# Designing an antibody against an HTH merR-type domain-containing protein

The target is an HTH merR-type domain-containing protein from an unclassified Novosphingobium.

Target sequence: MPMSISQAACHAGSSAPTIRYYEAIGLVPNAARTDGGRRSYDWPDVKRLQFIRRARDFGMSIDQIRDLLVAEADADGSCTKARDIVQQRIDEVKERRLELARLETSLDAMAKRCDATCGPSPALPCTIFEDLADAAT

Starting antibody Fv (heavy chain H:, light chain L:, each numbered sequentially; unprefixed residues are the target's): VH: EVKLEESGGGLVQPGGSMKLSCAASGFSFSSSEMDWVRQSPEKGLEWVAEIGNSGEIIATNYAESVKGRFTISRDDSRSVVYLQMNNLKPEDTGIYYCTGDDFKYWGQGTTLTVSS VL: DIVLTQSPASLAVSLGQRATISCRASESLDDGGKKVLNWFQQKAGQPPKFLIYAASKLRSGVPARFSGSGSGTDFSLIIHPVEEDDTAVYFCQQAKDDLLTFGGGTKLEIK

The two are predicted to dock like this:
């Protein structure tokens, strides 16, 4: 039984505007249409939308998802290409973890300076404001 | 013979509520999408809401002018589509048509007037 | 929302002649090789009747004297030859987006 865009969106964990956007940028084919002109989807269409949704959940860009969809269609070398895309995403996550660790260390140091100065003596100037004004920019 | 019959229209004050019904017969109701379309002299024909066929998921969609105020629903055991209308405004005044099977079948309409 | 502008607002045509009704869309209604523009007829005191879908395809039971054409943003409904029974208001409707809209209507009278 064919599905409306709203039904397809619900099954895919997406939205009608998002599906129209994917169509507009060529990430998915133009939908089949009823005689009245409304978009009509079958189960293969929904599975493609679910694939895209899951890839987005892993933080993949539209371009990376397009490359995955192309690689899925290519019988030769598709696993290697998909592996490379996933590895690129792993490397991005590792770099972000290092950035967050550095940020955590900086915030912890800032809080410790405030505790040593501002906590016992509230009348003293807050070191946090000085720290934000001086170094991090 | 396919028949769609709307009922429940009438006069209501702004801010009020009204529920329209559409009784259907003569076609496969549970497998058909159903819509509400309204008509007024000022705005002409205006699509209001749709409700998908009965399946695992029954999807709905609304015109922006009624979203959050109107709720479309269906009862397949009685072959009826409903339109619950809350916080009614004068601009909601018009003839409300029930339509089915991708705009192939239309009822005669029921008139809603929102006026003090 | 996609705005549909119909012209003329009203039209008087002699029996047996050609009536042409225009519908212009605020954006292209071409989508994947399909033209998502419909035409409806509404006679006085009656609900709309679905005449033409996909810009040019006649619904079952619609006389061949009705035809539709157009692409992109510009569409036409043509009635030739016009008969007495064609007195009605005609509406275009777009279904390209999930928020369907109608044109303002064109009244056809037989003079």

All structures and binding changes here are computed predictions, not lab measurements.

## Around the target's Arg33 to Arg39 loop

The first design is L:Tyr53Glu + L:Leu100Glu. The framework tyrosine rests against the target's Asp35, while the leucine, in CDR-L3, has no consistent contact. The pair is predicted to leave binding about the same. L:Glu100 forms a salt bridge with Arg38, but H:Asp102 loses its own bridge to that arginine, and L:Glu53 sets a negative charge beside Asp35. Gains and costs may cancel, and the starting antibody remains the working design.

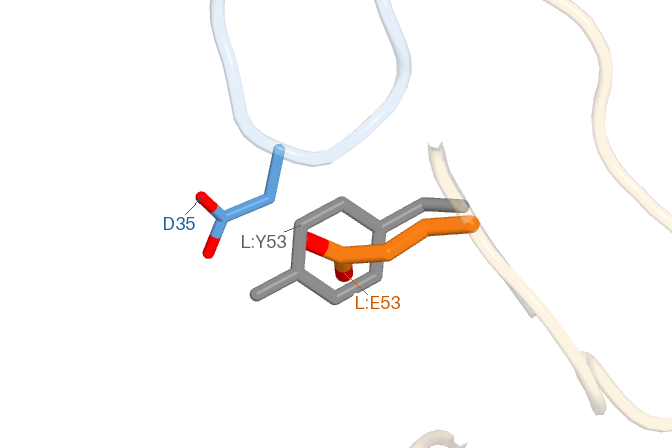
L:Tyr53Glu beside Asp35, with the old side chain in gray, the new one in orange and the target in blue. Each close-up shows one of several predicted models, with close polar atoms joined by dashes; some don't hold up in repeat predictions, and the text doesn't count them.

L:Ala95Val enlarges a CDR-L3 residue that lies against Gly37 and hydrogen bonds to Arg33 through its backbone. By the model, this design is no more or less likely to bind, so alanine stays. Valine keeps both contacts and also reaches Arg38, suggesting there is spare room but little reward for filling it.

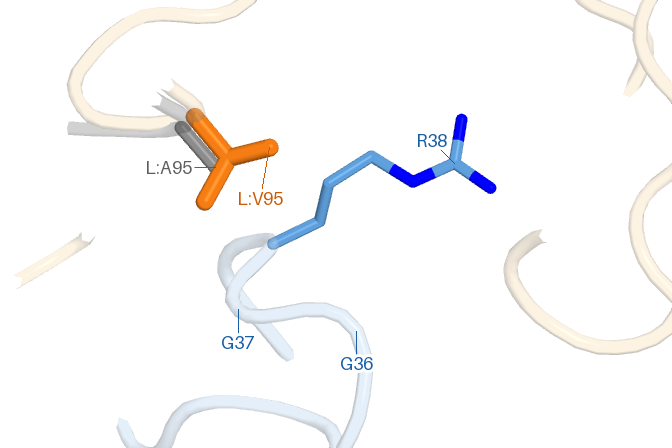
L:Ala95Val with the target's Gly36, Gly37 and Arg38.

H:Asp102Tyr replaces a CDR-H3 aspartate that hydrogen bonds to Thr34 and the Gly36 backbone and forms a salt bridge with Arg38. The mutation is predicted to diminish binding sharply and is dropped. The model cannot place this antibody reliably, so the new contacts are unknown. A bulky ring probably fits poorly where a short polar group sat close against the loop.

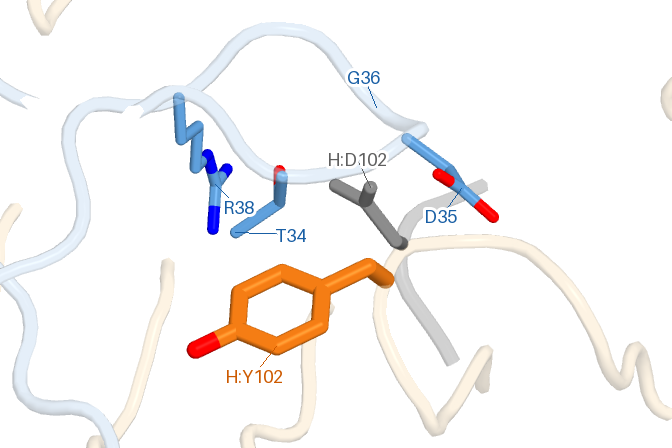
H:Asp102Tyr with the target's Thr34, Asp35, Gly36 and Arg38.

In CDR-L2, L:Arg59Leu removes a positive charge that only grazes Asp35. Predicted binding holds steady, and the mutation is not kept. Leucine makes no lasting contact, while H:Lys104 picks up a salt bridge with Asp35. The arginine seems to contribute little, or to be easily covered for.

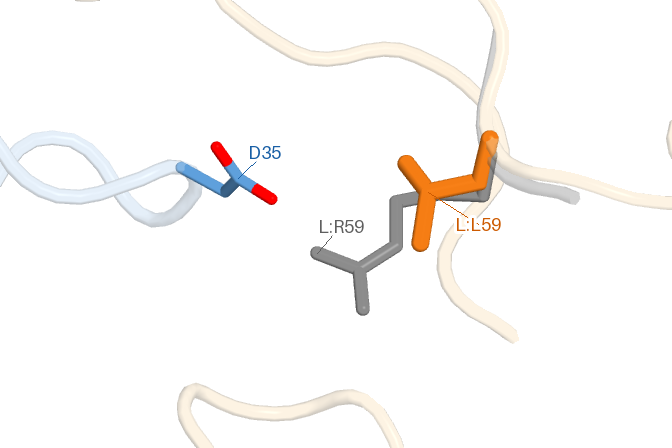
L:Arg59Leu near the target's Asp35.

Next comes L:Asp31Trp + L:Arg59Tyr. The CDR-L1 aspartate pairs with Arg33 but also sits near the like-charged Glu23, and the arginine is the one that skims Asp35. Together they are predicted to destabilize the complex, and both are discarded. No trustworthy binding arrangement emerges. Since position 59 tolerated leucine, suspicion falls on trading the Arg33 salt bridge for a large ring, though neither mutation is tested alone.

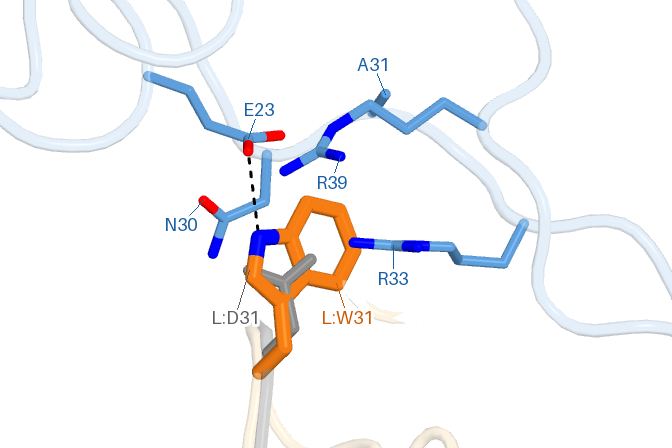
L:Asp31Trp among the target's Glu23, Asn30, Arg33 and Arg39.

## CDR-H2 and the helix carrying Gln7

H:Gly52Thr adds a side chain where glycine makes no regular contact with the target. It is predicted to boost binding and joins the working design. Threonine hydrogen bonds to Gln7 and nestles against it, and neighboring H:Asn53 gains a backbone hydrogen bond to the same glutamine. A compact polar side chain likely suits this spot because it both fills space and offers a partner to the glutamine's amide.

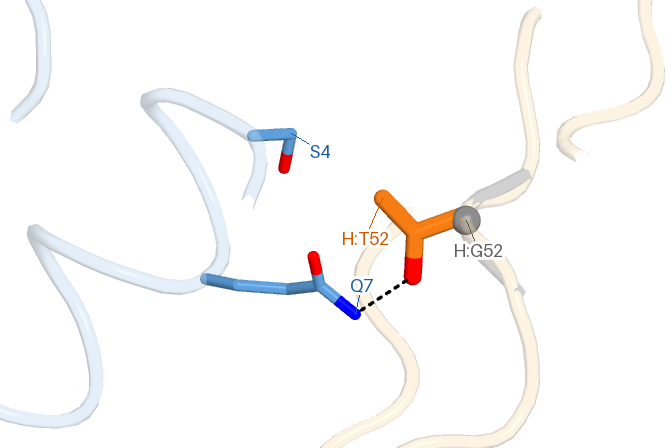
H:Gly52Thr with the target's Ser4 and Gln7.

Further along the loop, H:Glu56Tyr changes a residue that just brushes His11 and Trp43. The complex is predicted to be about as stable as before, so glutamate stays. Tyrosine lies against Met1, Met3, Gln7 and Trp43 and hydrogen bonds to the Met1 backbone. Why this added contact brings no gain is unclear, though a chain terminus may be too mobile to offer much grip.

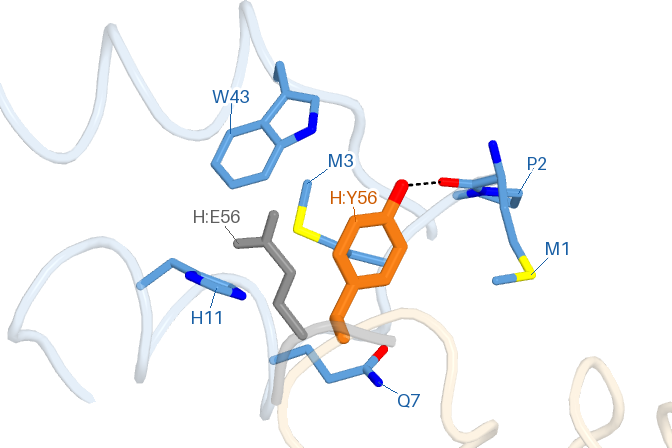
H:Glu56Tyr with the target's Met1, Met3, Gln7, His11 and Trp43.

## CDR-H3 at Thr34, Gly36 and Arg38

H:Asp102Thr puts a small, neutral residue in place of the aspartate that links Thr34, Gly36 and Arg38. The antibody is less likely to bind, by the model, and the mutation is left behind. Threonine leans on Gly36 but makes neither the hydrogen bonds nor the salt bridge. The light chain also loses contacts, from L:Lys34 to Ala31 and from L:Val36 to Gly37, so the branched side chain may disturb how the whole loop sits.

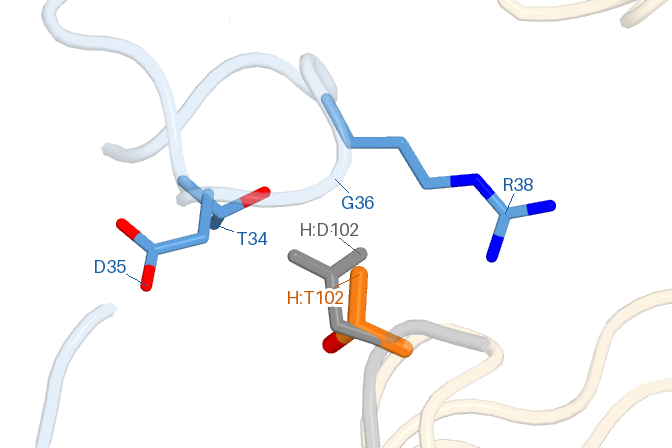
H:Asp102Thr with the target's Thr34, Asp35, Gly36 and Arg38.

H:Asp102Ser + L:Asp98Thr removes the same aspartate along with one in CDR-L3, which here touches Ile5 and forms salt bridges with Arg20 and Arg39. Predicted binding is essentially unchanged, and neither mutation is adopted. Serine only skims Thr34 and Gly36, and L:Thr98 hydrogen bonds to Arg20. Elsewhere, H:Asn61 gains a hydrogen bond to Ser6 and L:Asp31 a salt bridge with Arg39.

The charge at H:102 is therefore not indispensable. Serine may fit where threonine and tyrosine do not, or the second mutation and new contacts may compensate.

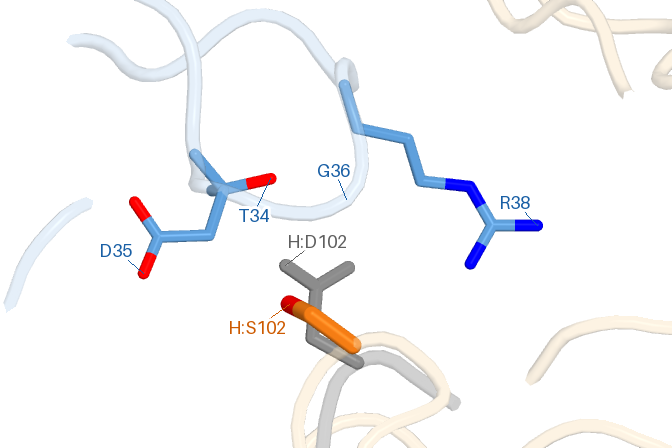
H:Asp102Ser with the target's Thr34, Asp35, Gly36 and Arg38.

## CDR-H2 and the target's N-terminal end

H:Gly55Ala adds a methyl group to a residue in glancing contact with Gln7. The model finds binding about equally likely, and glycine is retained. Alanine makes only faint contact with Met1 and Gln7, probably too little to matter.

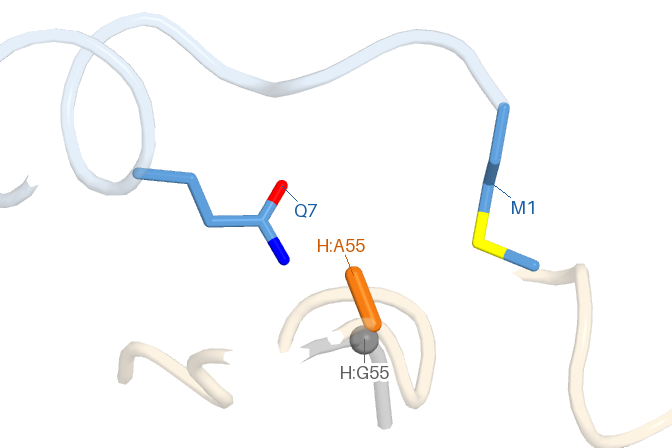
H:Gly55Ala near the target's Met1 and Gln7.

H:Glu56Asp shortens the acidic side chain at the fringe of His11 and Trp43. This is predicted neither to stabilize nor to destabilize the complex, and it is set aside. Aspartate just reaches His11. With glutamate, tyrosine and aspartate all faring alike, the position appears permissive.

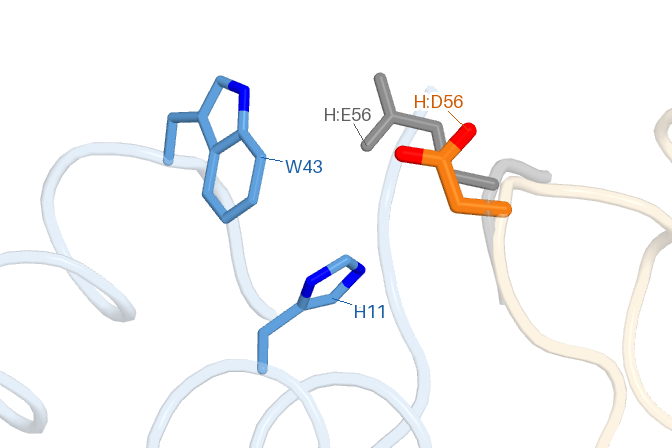
H:Glu56Asp near the target's His11 and Trp43.

H:Thr52His + L:Lys96Trp alters the threonine that holds Gln7 and a CDR-L3 lysine whose backbone hydrogen bonds to Arg33 and Arg39. The pair has little predicted effect on binding, so the working design stands. Histidine stays against Gln7, bonds to it through its own backbone and adds a hydrogen bond to the Pro2 backbone, while H:Asn53 loses its bonds to Gln7. That looks like an even trade. Tryptophan preserves the lysine's bonds, as expected for contacts made by the main chain.

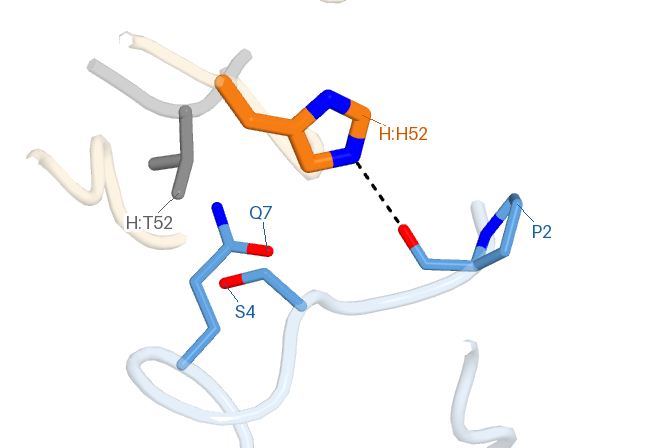
H:Thr52His with the target's Pro2, Ser4 and Gln7.

## CDR-H1 and CDR-L1

In H:Glu33Tyr + L:Lys34Arg, the glutamate being replaced lies against Arg38 and forms a salt bridge with it, while the lysine hydrogen bonds to the Ala31 backbone. The combination is predicted to stabilize the complex and becomes the working design. Tyrosine gives up the salt bridge but stays against Arg38. L:Arg34 lies along Arg33 and hydrogen bonds to the backbone of Thr34 and Asp35, and L:Asp97 gains a salt bridge with Arg39.

Arg38 already has acidic partners in H:Asp35, H:Glu50 and H:Asp102, so an aromatic face may serve it as well as another charge. Arginine's broad guanidinium group, meanwhile, is well suited to spanning backbone carbonyls. Either mutation, or both, could account for the gain.

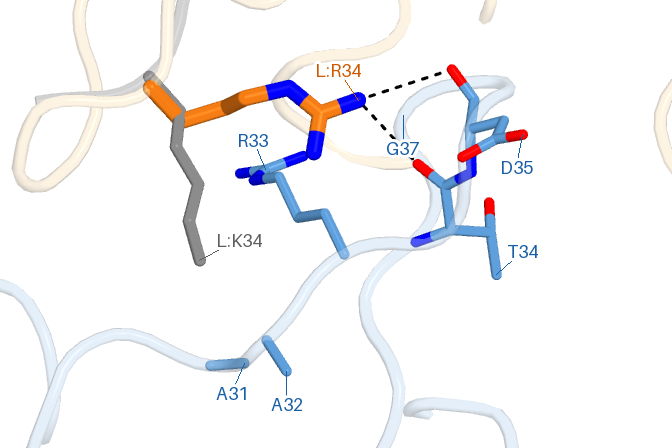
L:Lys34Arg along the target's Ala31, Arg33, Thr34 and Asp35.

H:Ser28Thr changes a CDR-H1 residue with no sustained target contact. Predicted binding stays level, and serine is kept. Threonine does not engage the target either, which likely explains the result.

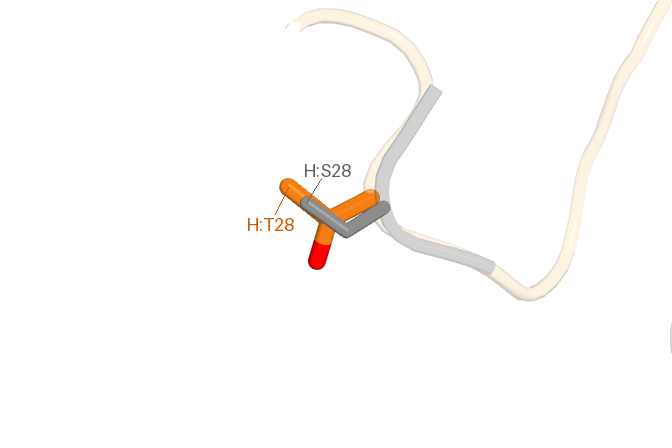
H:Ser28Thr, with no target residue close enough to be drawn.

H:Tyr33Trp enlarges the ring that now sits against Arg38. By the model, the antibody is about as likely to bind as before, and tyrosine stays. Tryptophan keeps the Arg38 contact and adds Ser4, but H:Asn53 loses a hydrogen bond to the Pro2 backbone and H:Ile57 slips off Gln7. Either ring seems adequate, with the larger one perhaps nudging CDR-H2.

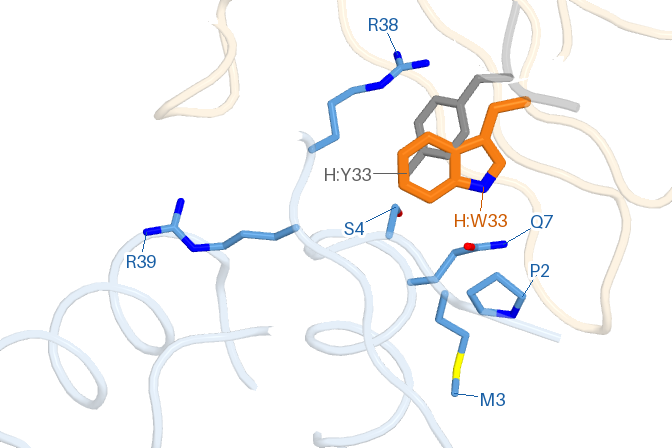
H:Tyr33Trp with the target's Pro2, Ser4, Gln7 and Arg38.

## CDR-L3 at Arg20 and Arg39

L:Asp98Glu lengthens an acidic side chain that, in the current working design, forms a salt bridge with Arg20. The mutation is predicted to boost binding and is carried forward. Glutamate bridges both Arg20 and Arg39 and rests against Ile5. Aspartate made these contacts in an earlier model too, so the extra methylene probably makes them easier to hold together.

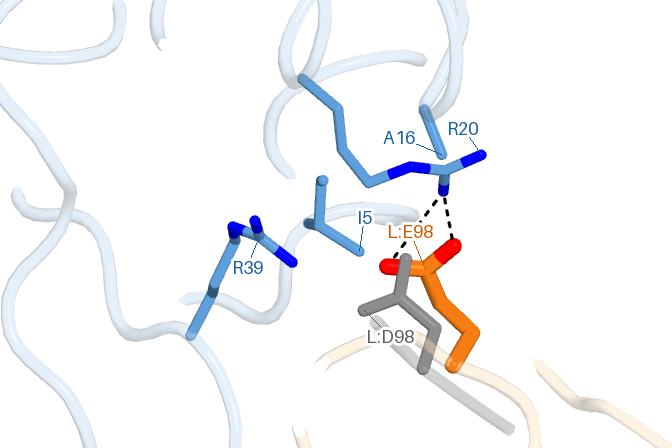
L:Asp98Glu with the target's Ile5, Ala16, Arg20 and Arg39.

## What this target wants from a binder

The best design overall is H:Glu33Tyr + H:Gly52Thr + L:Lys34Arg + L:Asp98Glu. By the model, it is far more likely to bind than the starting antibody, although its predicted interface is only moderately confident.

Final sequence: VH: EVKLEESGGGLVQPGGSMKLSCAASGFSFSSSYMDWVRQSPEKGLEWVAEITNSGEIIATNYAESVKGRFTISRDDSRSVVYLQMNNLKPEDTGIYYCTGDDFKYWGQGTTLTVSS VL: DIVLTQSPASLAVSLGQRATISCRASESLDDGGRKVLNWFQQKAGQPPKFLIYAASKLRSGVPARFSGSGSGTDFSLIIHPVEEDDTAVYFCQQAKDELLTFGGGTKLEIK

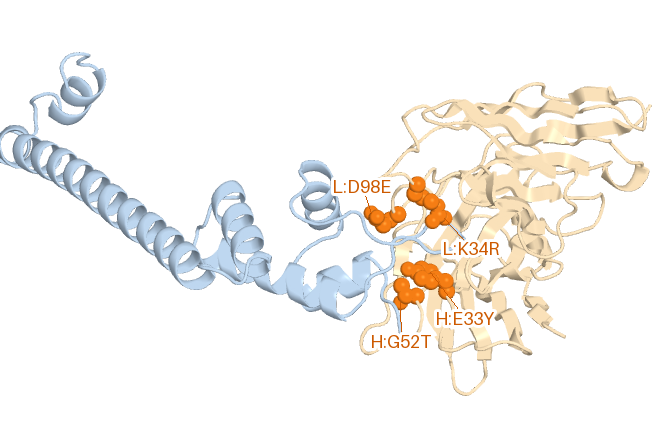
The whole final complex, with the target in pale blue, the antibody in pale orange and the side chains that differ from the start as orange spheres.

The predictions favor a binder that surrounds the Arg33 to Arg39 loop and supplies acidic partners for the target's arginines. Arg38 takes H:Asp35, H:Glu50 and H:Asp102, with aromatic cover from H:Phe103 and a tyrosine or tryptophan at H:33. Arg33 pairs with L:Asp31. Arg20 and Arg39 meet L:Asp97 and L:98, where glutamate is preferred to aspartate. The loop's backbone accepts hydrogen bonding from L:Arg34 and L:Asn38, while L:Ala95 and L:Lys96 bond to the loop through their own main chain.

On the Gln7 helix, the predictions favor a polar side chain such as threonine over glycine at H:52, supported by H:Asn53 and by H:Ile57 lying across Gln7, Cys10 and His11.

They disfavor tyrosine or threonine at H:102, and the pairing of aromatic residues at L:31 and L:59. The substitutions tried at H:28, H:55 and H:56, and leucine at L:59, bring no predicted gain. The modelled interface responds more to a good fit at Gln7 and around the arginines than to extra contact at its rim.